# Side-chain changes in a minibinder against a fungal BAH domain

A surface that mixes glycines with charged side chains poses a double problem: glycine offers little to grip, while charged groups are costly to bury without a partner. The target here, a fungal BAH domain-containing protein, presents such a surface across strands, loops and helices. The binder is a helical protein of 86 residues. All structures and outcomes below are computed, and none reflects a measured affinity.

Target sequence: MADAETCELSASHPPKPAATKSFTALLPEIKHQLIHLRHDHDKHEPEYFQDVAALSDVDLTAFDSDDIVAVRAGKVAYGVLIFGKVRLGKSNGGYIFVRWFVGGDDLDGDGVVEASEGEVEYKFHSFYTEDRHDAKPGERKYRAIMGEADELFFFSE

Starting binder: GFDELMAKIRKAMKDNGNDNKGLEKDVEKAVKEYLEEYEKAGGNERKARKLFREAAARLEEAQEKNGVDDAELLLEMIYLVSDATQ

Each step introduces mutations into the baseline, the best design so far, and is compared with it. Mutated residues always belong to the binder.

## Step 1: Arg49→Ala + Glu60→Phe

Both positions lie in helix 3, and neither has assignable contacts because the starting design lacks a reliable pose. In the prediction, Arg49→Ala + Glu60→Phe seems to enhance affinity greatly, and the variant becomes the baseline.

Phe60 lies against target Lys75, Val76 and Ala77, while Ala49 just grazes target Gly118. The ring plausibly supplies nonpolar contact that glutamate could not, and removing arginine may relieve crowding. Their contributions cannot be separated.

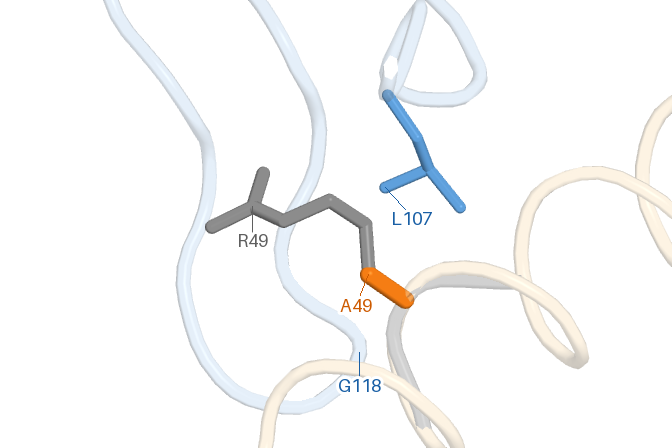
Arg49→Ala near target Leu107 and Gly118, with the old binder laid onto the new pose; in close-ups, old side chains are gray, new ones orange and target residues blue. These views use one predicted model apiece and draw its polar contacts as dashes; the text goes by what most predictions agree on, which may be fewer bonds.

## Step 2: Asp69→Pro + Ala71→Leu

Asp69, in a loop, forms a salt bridge with target Lys75 and sits near the like-charged target Glu8. Ala71, in helix 4, rests on target Ala73 and Gly74. Following these mutations, the binder is predicted to bind much less tightly, and the baseline stands.

No dependable pose remains. Proline removes a charge and constrains the loop, while leucine may be too large for a spot so near the target's backbone.

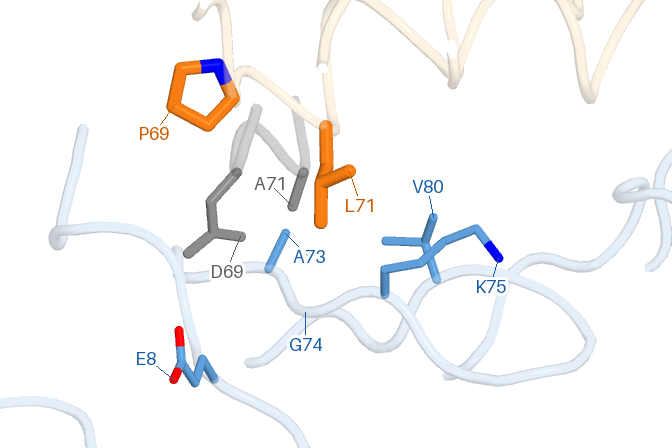
Asp69→Pro + Ala71→Leu with target Glu8, Ala73, Gly74 and Lys75.

## Step 3: Ala49→Met + Arg53→Lys

In helix 3, Ala49 brushes target Gly118, and Arg53 lies against target Tyr78, Gly104 and Leu107. With both replaced, the modelled complex seems far more loosely bound, so neither change is kept.

The binder's placement becomes uncertain. Lysine preserves the charge, so either side-chain shape matters at 53 or methionine restores unwelcome bulk at 49.

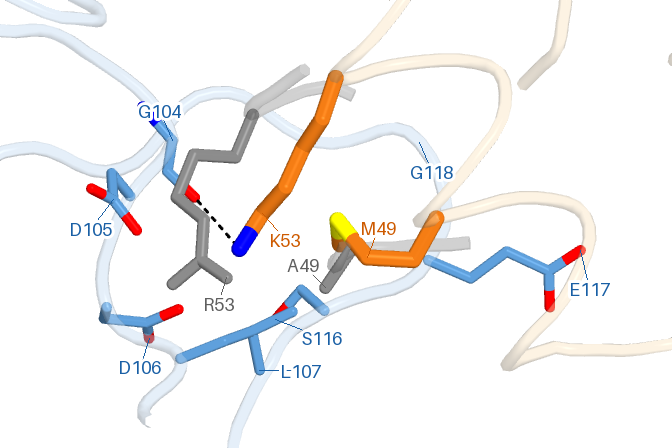
Ala49→Met + Arg53→Lys with target Gly104, Leu107 and Gly118.

## Step 4: Arg53→Glu + Ile78→Val

Arg53 contacts target Tyr78, Gly104 and Leu107, and Ile78, in helix 4, covers target Gly79. Computed affinity following this pair turns out much lower, and the baseline is retained.

The pose shifts, leaving Glu53 in marginal contact with target Asp106 and Val78 with target Val120. Binder Asn16 gains a hydrogen bond to target Lys16, but other binder residues lose their packing on target Leu107 and Glu117. Repulsion from the acidic loop and reduced packing by the shorter valine are both plausible causes.

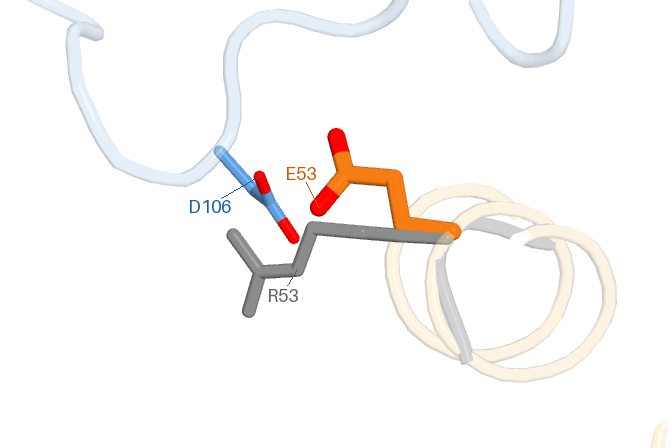
Arg53→Glu near target Asp106, with the old binder laid onto the new pose.

## Step 5: Arg53→Tyr + Glu64→Ile

Arg53 sits against target Tyr78, Gly104 and Leu107, while Glu64, further along helix 3, pairs with target Lys75. Placed in the baseline, these mutations shift predicted binding very unfavorably and are discarded.

The model no longer settles on a pose. Isoleucine cannot form the salt bridge, and a rigid ring may fit poorly at 53; either could account for the loss.

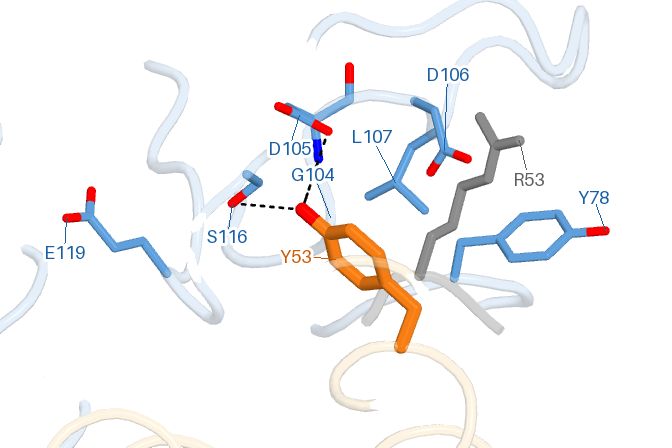
Arg53→Tyr with target Tyr78, Gly104 and Leu107.

## Step 6: Leu74→Arg + Gln86→Met

Leu74, in helix 4, nestles against target Lys75 and Val80. The terminal Gln86 hydrogen-bonds to the backbone of target Glu117. The pair seems to diminish predicted affinity sharply and is not adopted.

No trustworthy pose emerges. Arginine would put a positive charge into a nonpolar contact beside a lysine, which makes it the likelier cause, although methionine also gives up the side chain's polar group.

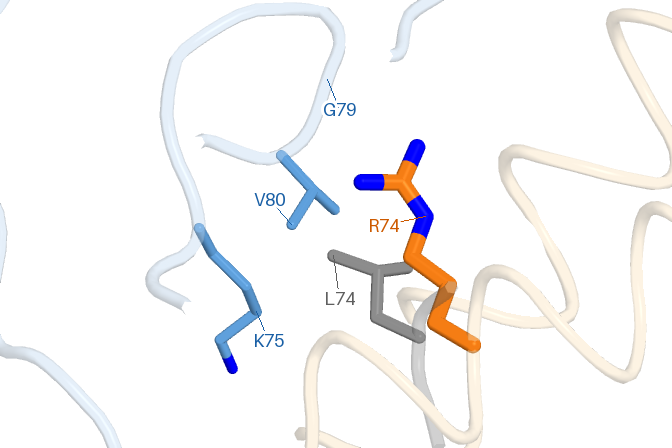
Leu74→Arg with target Lys75, Gly79 and Val80.

## Step 7: Glu72→Asp

Glu72, in helix 4, touches and hydrogen-bonds to target His13. Following Glu72→Asp, the binder is expected to bind more tightly, and this variant becomes the baseline.

Asp72 keeps the hydrogen bond and adds packing and a salt bridge with target Lys16. Shortening the side chain by one methylene apparently positions the carboxylate to serve both partners.

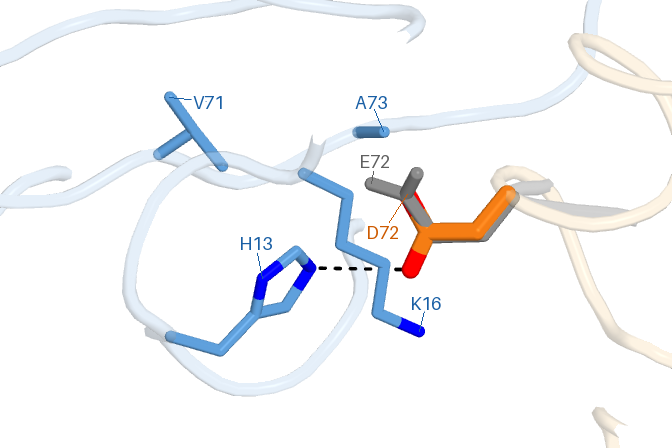
Glu72→Asp with target His13 and Lys16.

## Step 8: Ala71→Val

Ala71 fits against target Ala73 and Gly74. With Ala71→Val, the predicted complex seems much more loosely bound, so alanine stays.

Valine keeps both contacts and reaches target Val80, and binder Ala49 meets target Val113. However, binder Ala56 loses target Tyr78, and binder Ile78 loses target Gly79. The branched side chain probably props the binder away from the surface, consistent with the result for leucine in step 2.

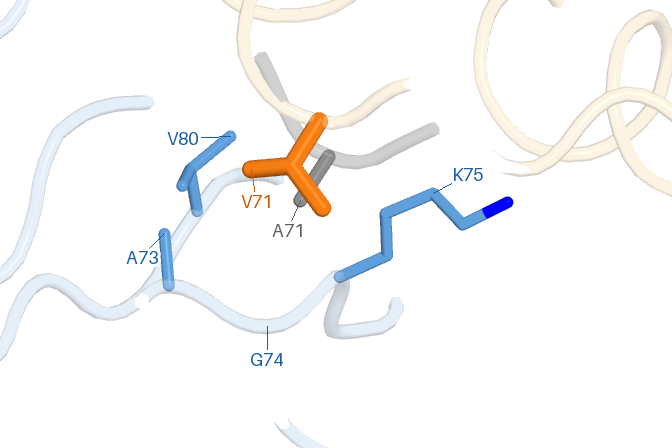
Ala71→Val with target Ala73, Gly74 and Val80.

## Step 9: Asp70→Glu

The loop residue Asp70 makes only glancing contact with target Lys75. Modelled affinity following Asp70→Glu turns out lower, and the baseline is unchanged.

Glu70 is equally peripheral, and binder Gln86 picks up a hydrogen bond to the backbone of target Glu117. These contacts do not explain the decline.

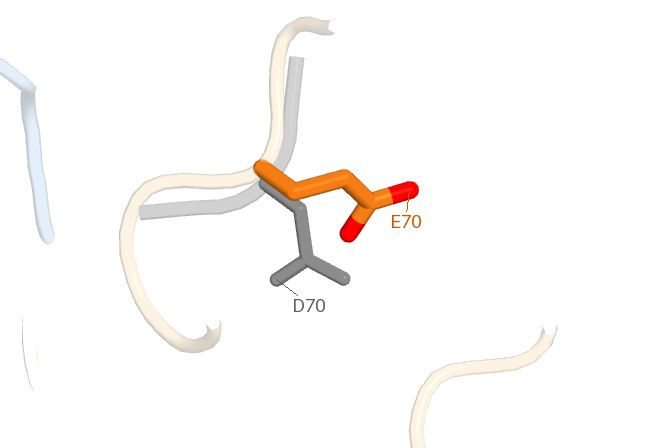
Asp70→Glu, with no target residue close enough to be drawn.

## Step 10: Asp69→Trp + Gln86→Thr

Asp69 bridges to target Lys75 near target Glu8, and Gln86 now rests on target Glu119. In the baseline, these mutations leave predicted binding about where it was and are not carried forward.

Trp69 spreads over target Glu8, Leu9, Ser10 and Lys75, while Thr86 contacts target Gly118. Added packing and relief of charge repulsion may offset the lost salt bridge.

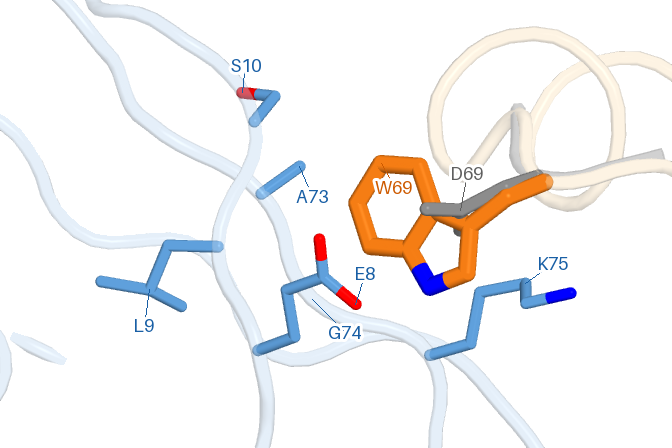
Asp69→Trp with target Glu8, Leu9, Ser10 and Lys75.

## Step 11: Ala56→Val + Ala57→Tyr

These neighboring alanines in helix 3 both touch target Tyr78. The double mutation seems to enhance affinity in the model and becomes the baseline.

Both new residues keep that contact, and Tyr57 extends to target Ala77, although binder Ser82 loses a hydrogen bond to the backbone of target Val120. The larger side chains probably enclose the target's ring more fully, but neither is tested alone.

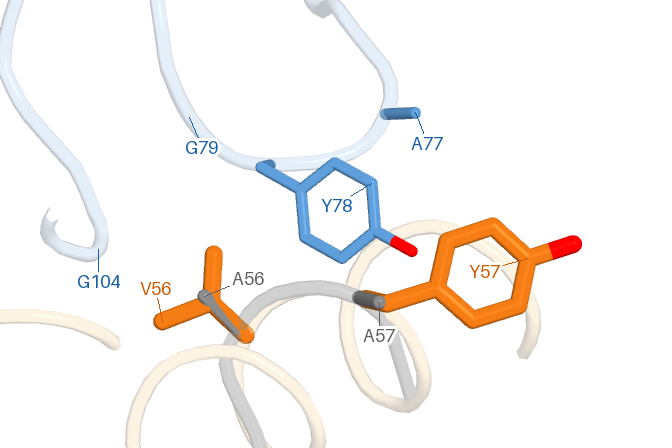
Ala56→Val + Ala57→Tyr with target Ala77 and Tyr78.

## Step 12: Asp70→Asn + Leu75→Phe

Asp70 skims target Lys75, whereas binder Leu75, in helix 4, sits against target Ala18 and Val102. Following these mutations, the binder is predicted to bind far less tightly, and the baseline holds.

The pose can no longer be assigned with confidence. Phenylalanine preserves nonpolar character but may be too broad and rigid for the space leucine fills. A contribution from Asn70 is not excluded.

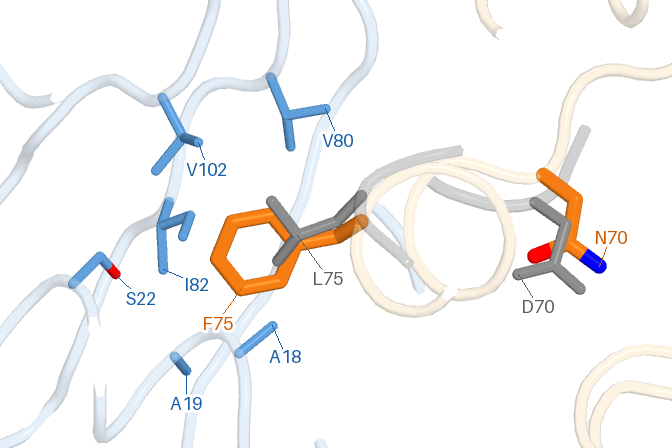
Asp70→Asn + Leu75→Phe with target Ala18, Ile82 and Val102.

## Step 13: Glu45→Leu + Arg46→Leu

In helix 3, Glu45 lies against the like-charged target Glu117, and Arg46 grazes target Val113. With two leucines here, the computed complex seems about as tightly bound, and the baseline is kept.

Leu46 and binder Ala49 pack against target Val113, which Leu45 only brushes. Binder Arg53 gains a hydrogen bond to the backbone of target Gly104, while binder Ala48 loses target Glu117. This edge appears to trade contacts without net benefit.

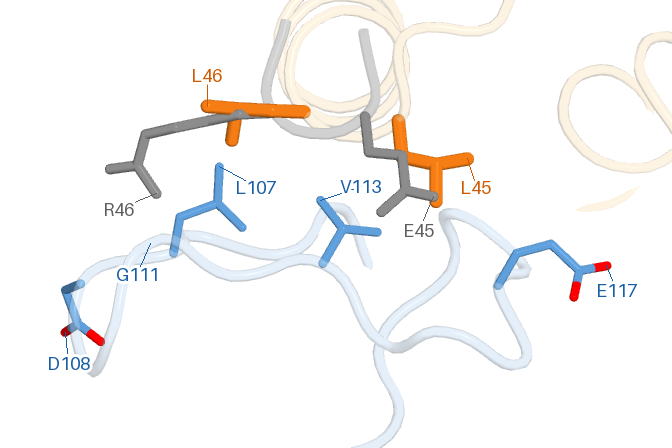
Glu45→Leu + Arg46→Leu with target Val113 and Glu117.

## Step 14: Arg53→Asn

In the current baseline, Arg53 contacts target Tyr78 and Gly104. Predicted affinity following Arg53→Asn turns out essentially unchanged, and arginine is retained.

Asn53 maintains both contacts, and binder Glu45 no longer lies close to target Glu117. Neither arginine's charge nor its length seems necessary here, which cautions against blaming position 53 alone for steps 3 to 5.

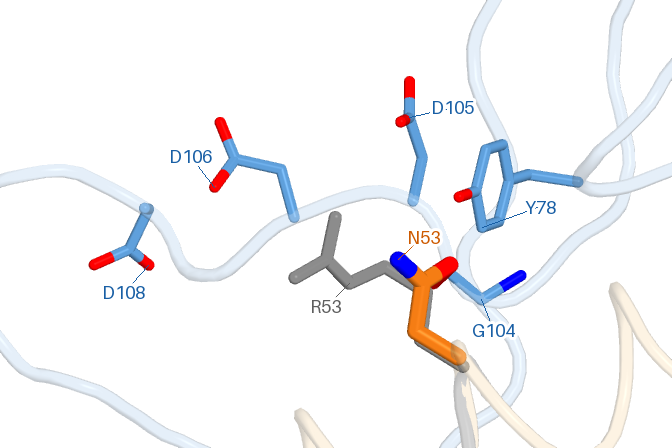
Arg53→Asn with target Tyr78 and Gly104.

## Step 15: Arg53→Ser + Gln63→Lys

Arg53 rests on target Tyr78 and Gly104, and Gln63, also in helix 3, hydrogen-bonds to target Lys75. Introduced into the baseline, the pair shifts modelled binding very unfavorably and is dropped.

Ser53 touches target Gly104 and hydrogen-bonds to the backbone of target Asp105, but misses target Tyr78. Lys63 lies against target Lys75, replacing a hydrogen bond with a like-charged neighbor. Either change could be responsible.

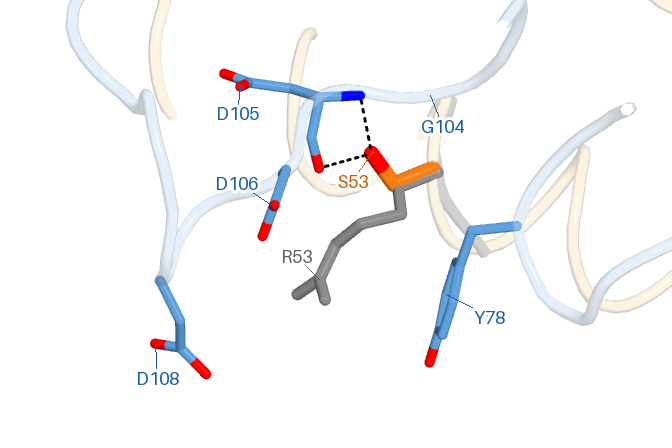
Arg53→Ser with target Tyr78, Gly104 and Asp105.

## Step 16: Phe52→Ser + Asp72→Phe

Phe52, in helix 3, covers target Gly104, Gly118, Glu119 and Val120, while Asp72 engages target His13 and Lys16. These mutations seem to diminish computed affinity severely, and the baseline remains.

Ser52 scarcely reaches target Val120. Phe72 contacts target Ser10, His13, Val71, Arg72 and Ala73, but forms neither of aspartate's polar interactions. The pose shifts, and binder Arg53 leaves target Tyr78 as binder Phe60 meets it. The new packing apparently cannot replace the lost aromatic cover and charge pairing.

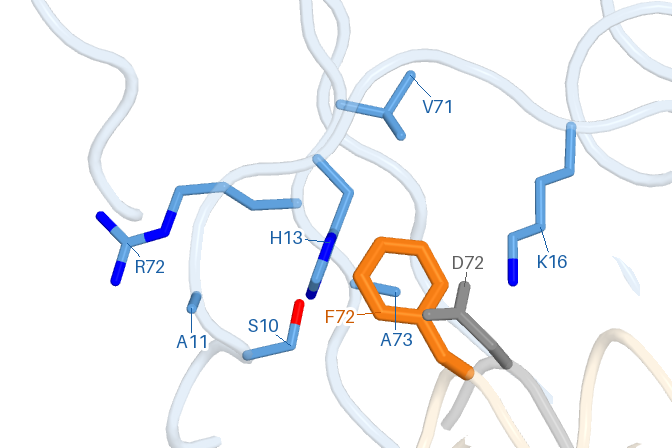
Asp72→Phe with target Ser10, His13, Lys16 and Arg72.

## Step 17: Ala48→Gln + Asp70→Asn

Ala48, in helix 3, touches target Glu117, and Asp70 lies at the fringe of target Lys75. Following these mutations, the binder is expected to bind about as tightly as the baseline, which is kept.

Gln48 has no persistent target contact, and Asn70 stays peripheral. Binder Gln63 and the backbone of binder Val68 lose their hydrogen bonds to target Lys75 without evident net cost. Tolerance of Asn70 here points to Phe75 as the likelier cause in step 12.

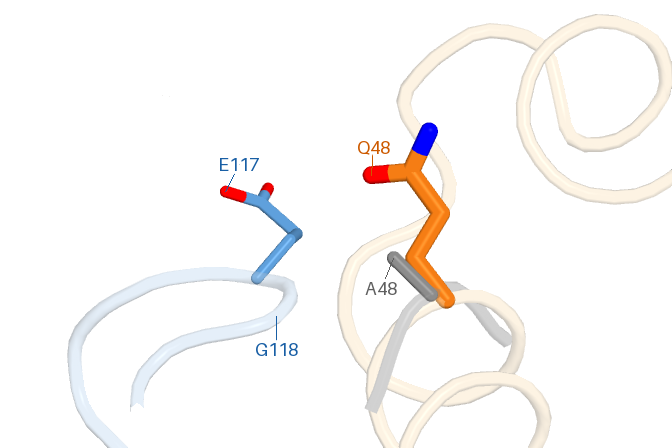
Ala48→Gln near target Glu117 and Gly118.

## The resulting design

The best design is the baseline from step 11, carrying Arg49→Ala + Ala56→Val + Ala57→Tyr + Glu60→Phe + Glu72→Asp. It has a confidently modelled interface and is predicted to bind far better than the start.

Final binder: GFDELMAKIRKAMKDNGNDNKGLEKDVEKAVKEYLEEYEKAGGNERKAAKLFREAVYRLFEAQEKNGVDDADLLLEMIYLVSDATQ

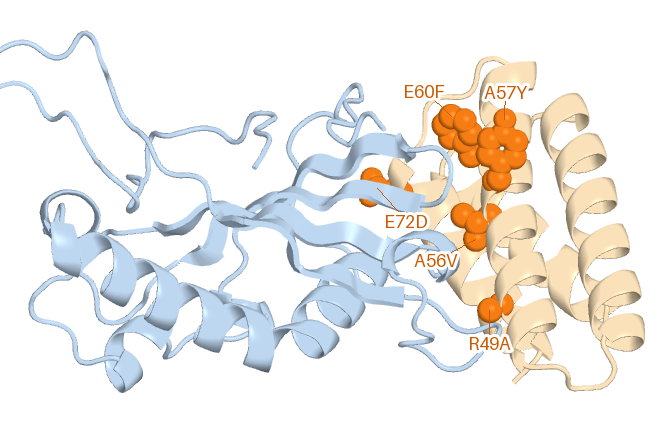
The final complex, with the target pale blue, the binder pale orange and side chains that differ from the start as orange spheres.

## What the predictions favor

The predictions favor broad nonpolar contact from helix 3: binder Phe52 over the glycine-rich patch by target Val120, binder Val56 and Tyr57 around target Tyr78, and binder Phe60 along target Lys75 to Ala77. Helix 4 appears to need closely fitted side chains, with alanine at 71 and aliphatic residues at 74, 75 and 78. Binder Tyr79, never varied, also spans target Ala18, Lys21, Val102, Val120 and Tyr122.

Favored polar contacts are a short acid at binder position 72, serving target His13 and Lys16, and acidic or hydrogen-bonding partners for target Lys75, such as binder Gln63 and Glu64. Binder positions 45, 46, 48, 69 and 86 tolerate the right substitutions in the tested pairs, and 53 accepts asparagine.

The clearest changes to avoid are added bulk at binder position 71 and glutamate at 70. Paired mutations also argue, less directly, against long side chains at 49, a small one at 52, phenylalanine at 75 and positive charge beside target Lys75.